Researcher: The target is antibiotic biosynthesis monooxygenase from Pseudomonas: MIDVVVEIACQPGRRQQVLDAVLANQARVQAEVGCLAYRPLVDVAAGLPEQQQDGDGLVVLEQWQSLKHRQAHLASPHMLDFQRDTGEWIQQVRLRVLASP

The starting minibinder is: SKEEKIEKLIHKRNYTLYLLEFNKKMYKELKEIYEYHKHHHHHDKEFLKELKEYLEKIKEFIKELEEKKKKYLKELKEAQ

Predicted structure:
């Protein structure tokens, strides 16, 4: 089992369009073979000195049965549609691929 | 302005080049995953069917990205 943290930095004024596209895909991603979790998230203002916040950013928390299942997910038709639809709205994508020690 | 139009086209070209490189690597990885699971045919038939479909779709998408690359290169040449 692996956890993936996806950080999406959107172009100014475009976060809602990207978020809408991610949410529109949520059910299809959750139905993929080996998907255990797919959770789009945005920052909550918590008043913590250590907190990072990005008004143009969003996060997707993912869990997959294996890295192979997650790699297949990237090539799914709905993820290809996502690339096609959101390309001008995304500034940068960063991710961490994580497992229990 | 002309400069703003050119800058927008450069961004579109650069993003298309990034997606093309990314999806070509993904195609290669997906093919390796497919061949591994096909070799171990007693594994999940549902996943093999999914992988086969995804390989066809990403191959089509790569062709689409090559066409977009040609389009933006032509538009940049004309705008300059």
């Amino acid at each position: 089992m692996i956890d993936v943290v996806v950080e999406i930095a959107c172009q100014p004024g475009r976060r809602q369009q990207v978020l809408d596209a991610v949410l529109a895909n949520q059910a299809r991603v959750q139905a993929e073979v080996g998907c255990l979790a797919y959770r789009p998230l945005v920052d909550v203002a918590a008043g913590l000195p250590e907190q990072q916040q990005d008004g143009d950013g969003l996060v997707v928390l993912e869990q997959w049965q294996s890295l192979k299942h997650r790699q297949a997910h990237l090539a799914s038709p709905h993820m290809l549609d996502f690339q096609r639809d959101t390309g001008e709205w995304i500034q940068q994508v960063r991710l961490r691929v994580l497992a229990s020690p | 302005s002309k400069e703003e139009k050119i800058e927008k086209l450069i961004h579109k070209r650069n993003y298309t080049l990034y997606l093309l490189e990314f999806n070509k690597k993904m195609y290669k990885e997906l093919k390796e995953i497919y061949e591994y699971h096909k070799h171990h045919h007693h594994h999940d038939k549902e996943f093999l069917k999914e992988l086969k479909e995804y390989l066809e779709k990403i191959k089509e998408f790569i062709k689409e990205l090559e066409e977009k690359k040609k389009k933006y290169l032509k538009e940049l040449k004309e705008a300059q």

Modeller: All structures and binding effects here are predictions, not measurements.

Researcher: What does Phe47Tyr + Glu64Asp do in the binder's second helix?

Modeller: Predicted binding is much weaker. In the starting design, our template, Phe47 rests against target Val33, His69 and Ala72, while Glu64 forms a salt bridge with target Arg84. The added hydroxyl may fit poorly, or the shorter aspartate may fall short, but the variant has no reliable placement to show which.

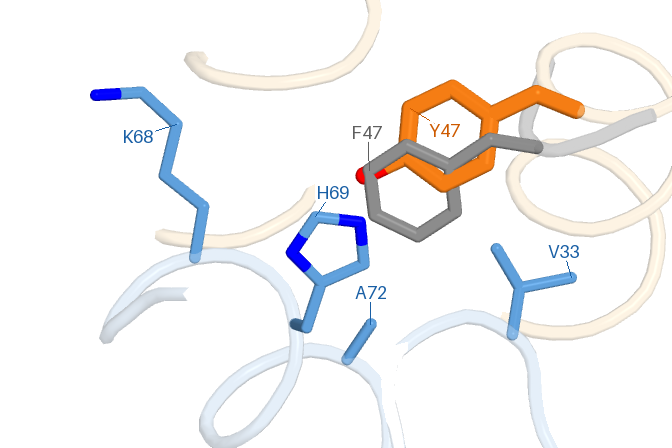
Phe47Tyr overlaid on the earlier pose near target Val33, His69 and Ala72, with the old side chain gray, the new one orange and target residues blue. Each close-up shows one of several predicted models, with close polar atoms joined by dashes; the text counts only contacts that most of the models share.

Researcher: And Glu29Ala + Phe61Ile, one in each helix?

Modeller: It comes out far behind in the prediction. Alanine loses Glu29's hydrogen bond to target Gln71. Phe61 spans target Leu80, Gln83 and Arg84, whereas the smaller isoleucine reaches only Leu80. The binder also shifts, and either loss could contribute.

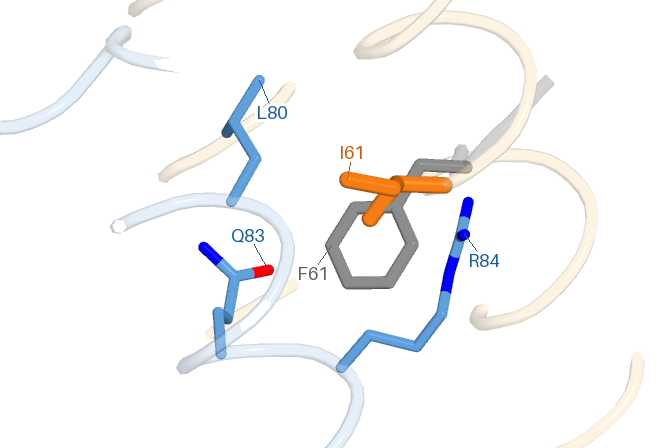
Phe61Ile near target Leu80, Gln83 and Arg84, with the old binder overlaid on the new pose.

Researcher: What about Tyr54His + Lys57Arg in the second helix?

Modeller: Predicted binding is stronger, and this becomes the template. Tyr54 lies against target Ala72, Ala75, Ser76 and Pro77; histidine hydrogen-bonds to the Ala75 backbone and touches Pro77 and Leu80. Lys57 contacts target Pro77, while arginine lies along Leu80 and forms a salt bridge with Asp81, despite the like charge of Arg84 nearby. These new polar links plausibly help, though neither substitution is tested alone.

The pose shifts too: binder His11 gains target Gln91, and binder Tyr15 gains Ile90 and Gln91. Binder Leu30 leaves target Ala72, and binder Ile33 and Tyr36 leave target Lys68. The previous trial shares those changes, so they alone do not ensure a gain.

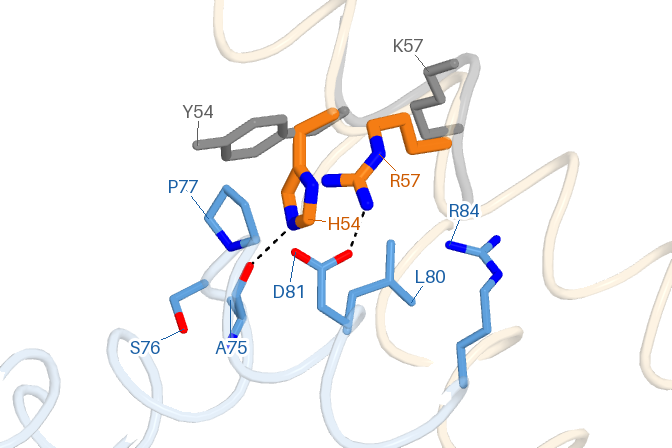
Tyr54His + Lys57Arg near target Ala75, Pro77, Leu80, Asp81 and Arg84, with the old binder overlaid on the new pose.

Researcher: How does Lys5Arg + Phe47Lys fare?

Modeller: It comes out ahead in the prediction, so both substitutions join the template. Neither position, in the first and second helix respectively, holds a lasting target contact before or after; Phe47 is already disengaged in the shifted pose. Lysine may suit an exposed site better than phenylalanine, but the contacts do not explain the gain.

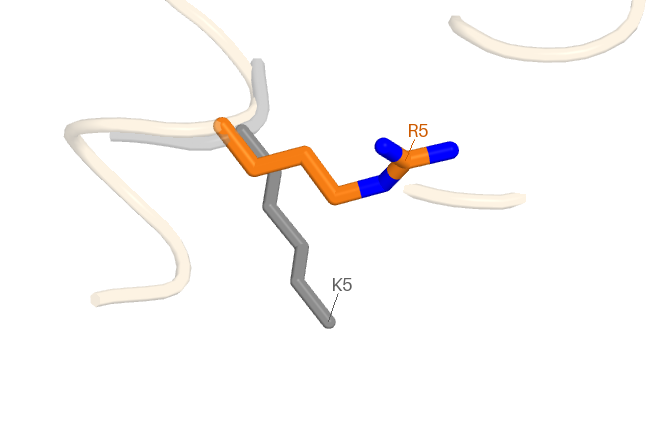
Lys5Arg, with no target residue close enough to draw.

Researcher: What happens with Tyr15Arg + Phe61Gly?

Modeller: The pair is predicted to be very damaging. In the template's first helix, Tyr15 covers target Gly87, Ile90, Gln91 and Val93. Arginine brings charge to that largely nonpolar patch, while glycine removes the ring over target Leu80 and may loosen the second helix. These are inferences, since the variant's binding position is uncertain.

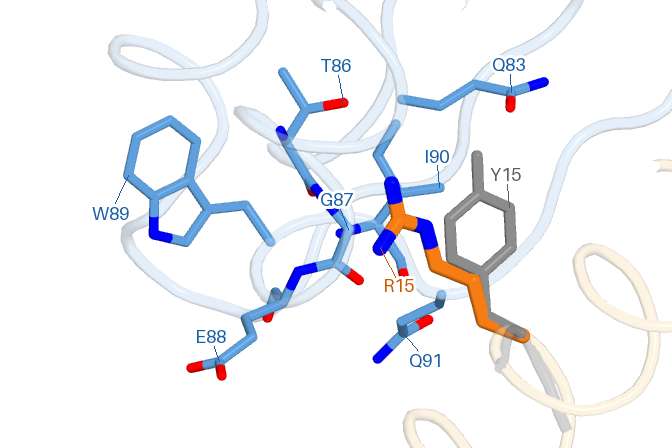
Tyr15Arg overlaid on the earlier pose near target Gly87, Ile90 and Gln91.

Researcher: And Lys8Tyr + Phe61Ile?

Modeller: Predicted binding is far weaker. In the first helix, Tyr8 settles against target Gln11, which lysine only grazes, but Ile61 again loses target Gln83 and Arg84. Elsewhere, binder Lys12 gains a hydrogen bond to the target's Gly87 backbone, while binder Phe22 leaves Gln83. Both isoleucine trials suggest that position 61 needs a broader side chain, though neither isolates it.

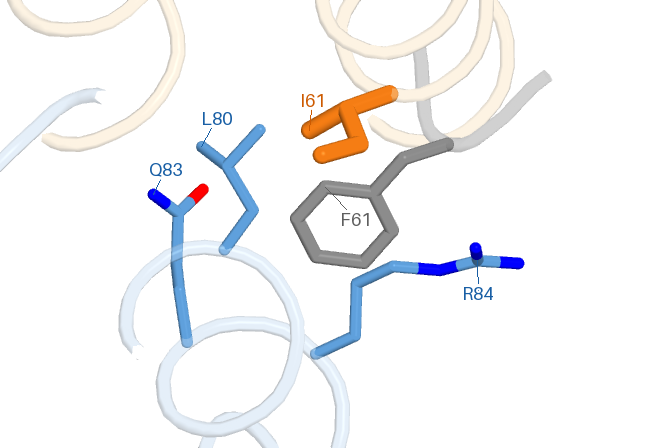
Phe61Ile beside target Leu80, Gln83 and Arg84.

Researcher: What does Tyr15Leu + Met26Tyr do in the first helix?

Modeller: This trial falls far behind in the prediction, with no dependable pose. Leucine lacks the flat face that Tyr15 spreads over the target around Ile90. Flexible Met26 fits against target Leu74 and Ala75, where a rigid ring may be too bulky. Either could be responsible.

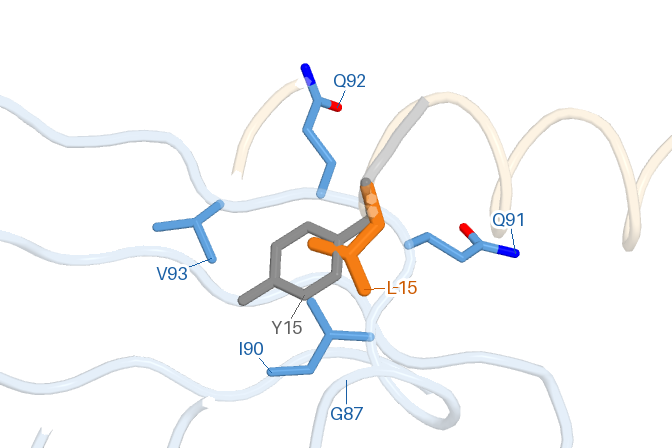
Tyr15Leu overlaid on the earlier pose near target Gly87, Ile90, Gln91 and Val93.

Researcher: How about Phe61Tyr + Glu64Phe?

Modeller: Predicted binding is much weaker, and the binder cannot be placed with confidence. Both original residues engage target Arg84. Phenylalanine cannot replace Glu64's salt bridge, and a hydroxyl at position 61 may disturb the packing, so keeping a ring there is not enough in this pair.

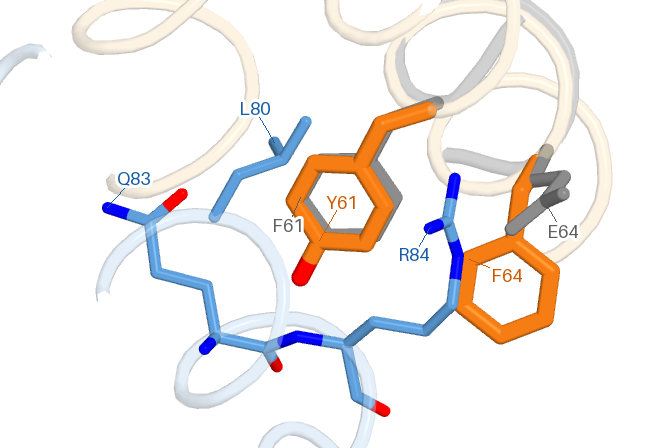
Phe61Tyr + Glu64Phe overlaid on the earlier pose near target Leu80, Gln83 and Arg84.

Researcher: What comes of Met26Gly + Arg57Gly?

Modeller: It is predicted to be highly damaging. Gly26 gives up target Leu74 and Ala75, while Gly57 loses the bridge to target Asp81 and scarcely reaches Leu80. Binder His54 also loses its hydrogen bond. Besides removing side chains, a glycine in each helix may destabilize the fold.

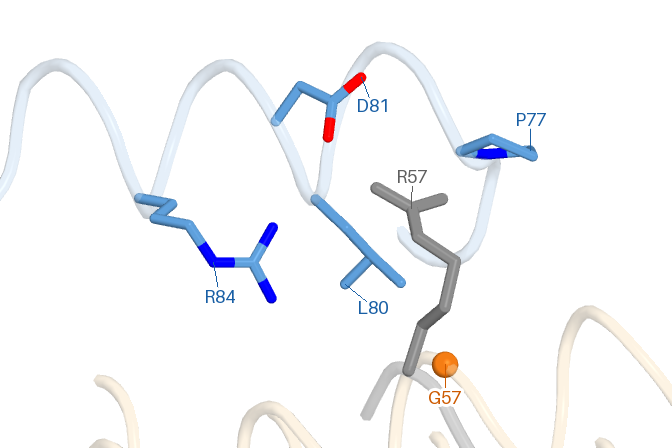
Arg57Gly beside target Pro77, Leu80, Asp81 and Arg84.

Researcher: And Arg57Tyr + Phe61Gln?

Modeller: The prediction puts it far behind, without a trustworthy pose. Tyrosine has no positive charge to pair with target Asp81, and glutamine puts a polar amide where Phe61's ring covers target Leu80. Both changes plausibly weaken the hold on that target helix.

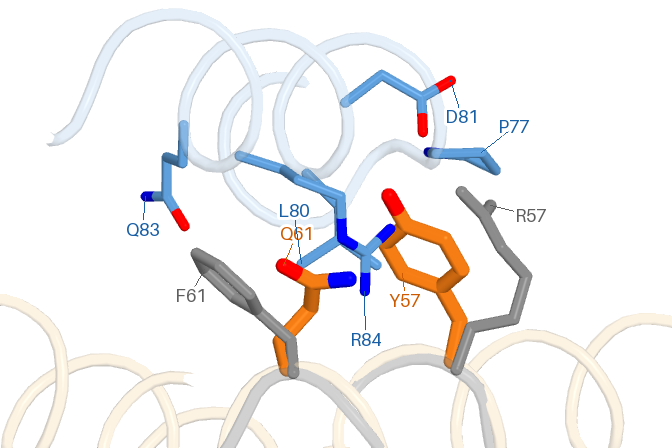
Arg57Tyr + Phe61Gln overlaid on the earlier pose near target Leu80, Asp81, Gln83 and Arg84.

Researcher: What about Lys12Tyr + Leu19Asn in the first helix?

Modeller: Predicted binding is far weaker. In the template, Lys12 only brushes target Gln11 and Glu88, while Leu19 leans on target Gln83. Asparagine is more polar than leucine and less suited to a helix, and tyrosine removes a charge near Glu88. With no reliable pose, the cause stays open.

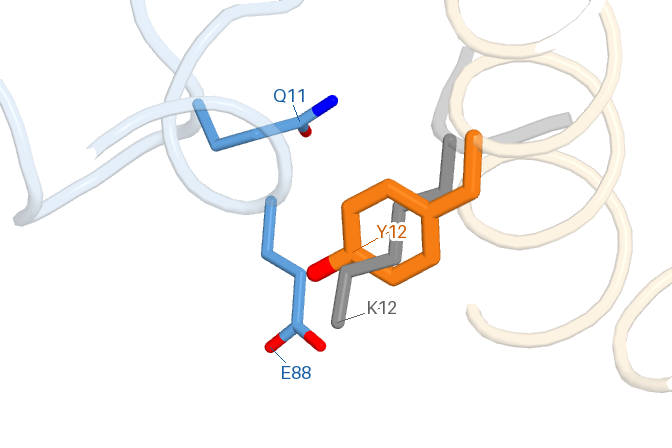
Lys12Tyr near target Gln11 and Glu88.

Researcher: How does Leu19Met + Tyr72Arg compare?

Modeller: It lands far behind the template in the prediction. Late in the second helix, Arg72 forms a salt bridge with target Glu88, which tyrosine hardly reaches. However, Met19 contacts target Gly87 instead of Gln83, and binder Arg57 comes off target Leu80. The lost packing may outweigh the added bridge.

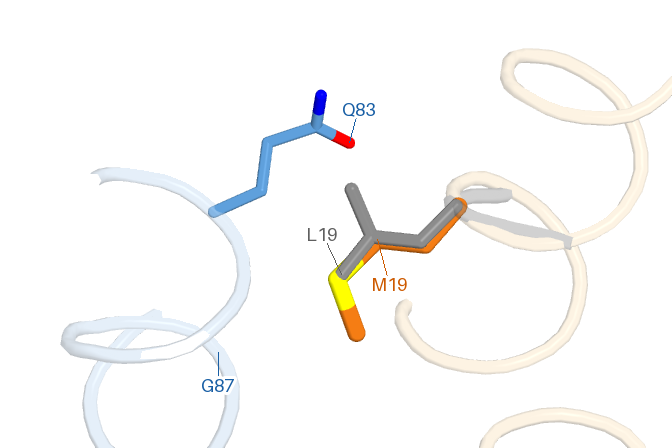
Leu19Met beside target Gln83 and Gly87.

Researcher: What does His54Phe + Glu60Tyr do?

Modeller: This pair is predicted to be severely damaging. Phe54 still touches target Ala75, but its ring cannot make histidine's hydrogen bond, and it loses target Pro77 and Leu80. Binder Ile58 leaves Leu80 too. Position 60 only skims target Arg84 either way, making position 54 the likelier cause.

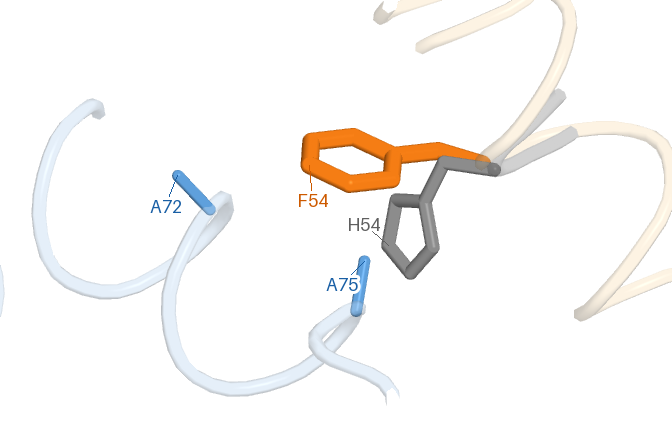
His54Phe near target Ala72 and Ala75, with the old binder overlaid on the new pose.

Researcher: And Phe22Tyr + Arg57Leu?

Modeller: Predicted binding is much weaker. In the first helix, Tyr22 keeps phenylalanine's contacts with target Leu74 and Gln83 and adds a hydrogen bond to the Leu74 backbone. But Leu57 cannot pair with target Asp81 and only grazes Leu80, which binder His54 and Ile58 also leave. Those losses probably dominate.

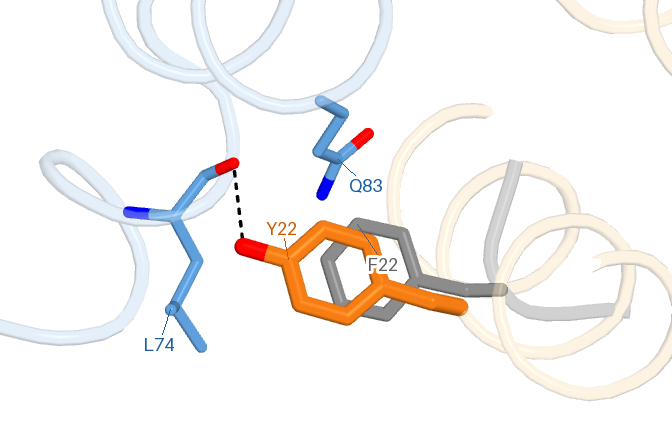
Phe22Tyr beside target Leu74 and Gln83.

Researcher: What happens with Tyr15Phe + Leu30Val in the first helix?

Modeller: It is predicted to be tolerated, about level with the template, which stays unchanged. Phe15 keeps target Gly87, Ile90, Gln91 and Val93 and adds Gln92, suggesting that the ring matters more than the hydroxyl. The shorter Val30 retains little of leucine's contact with target Ala75, apparently at little cost.

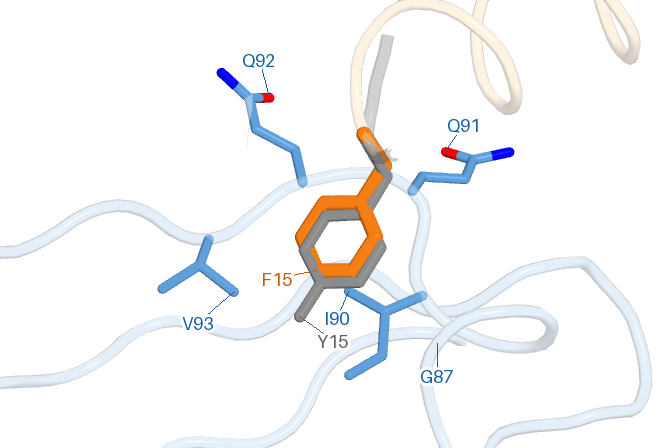
Tyr15Phe beside target Gly87, Ile90, Gln91, Gln92 and Val93.

Researcher: How about Asn23Thr + Arg57Val?

Modeller: It comes out far behind in the prediction, and its placement is uncertain. Asn23, in the first helix, hydrogen-bonds to target Gln83, which threonine may not reach. Valine cannot reproduce Arg57's bridge to target Asp81. Both new side chains also branch close to the backbone, which helices tend to disfavor.

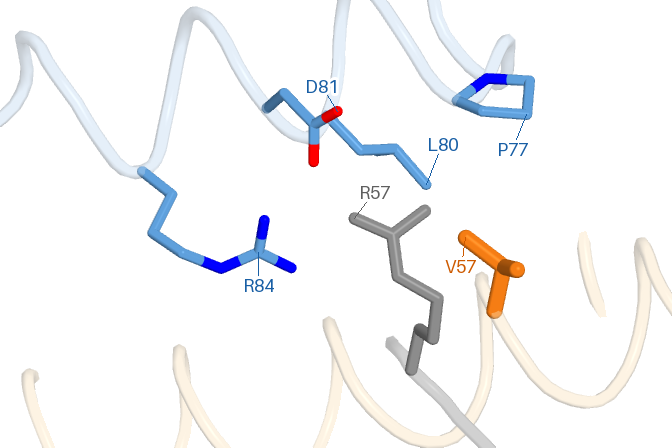
Arg57Val near target Pro77, Leu80, Asp81 and Arg84.

Researcher: Which design is best overall?

Modeller: The template carrying Lys5Arg + Phe47Lys + Tyr54His + Lys57Arg has much stronger predicted binding than the start, with a confidently modelled interface. Its sequence is: SKEERIEKLIHKRNYTLYLLEFNKKMYKELKEIYEYHKHHHHHDKEKLKELKEHLERIKEFIKELEEKKKKYLKELKEAQ

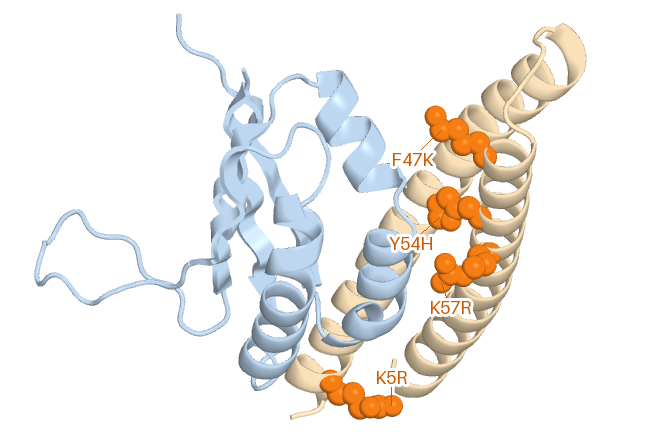
The final complex, with the target pale blue, the binder pale orange and side chains that differ from the start as orange spheres.

Researcher: What does this target want from a binder?

Modeller: The predictions favor packing around target Leu80 and Gln83, bordered by matched polar groups. On the binder's second helix, that means histidine at 54 to hydrogen-bond with the target's Ala75 backbone, arginine at 57 for target Asp81, and hydrophobic Ile58 and Phe61 over target Leu80. Binder Glu64 and Lys68 complement target Arg84 and Glu88.

On the first helix, they favor tyrosine or phenylalanine at 15 against target Ile90 and Val93. Binder Leu19, Phe22 and Asn23 surround target Gln83, and binder Met26 covers target Leu74 and Ala75.

Because substitutions come in pairs, individual roles remain inferences. Still, the predictions disfavor variants that replace His54, Arg57 or Phe61, remove the ring at 15, put glycine in these helices, or gain a peripheral contact while giving up central packing.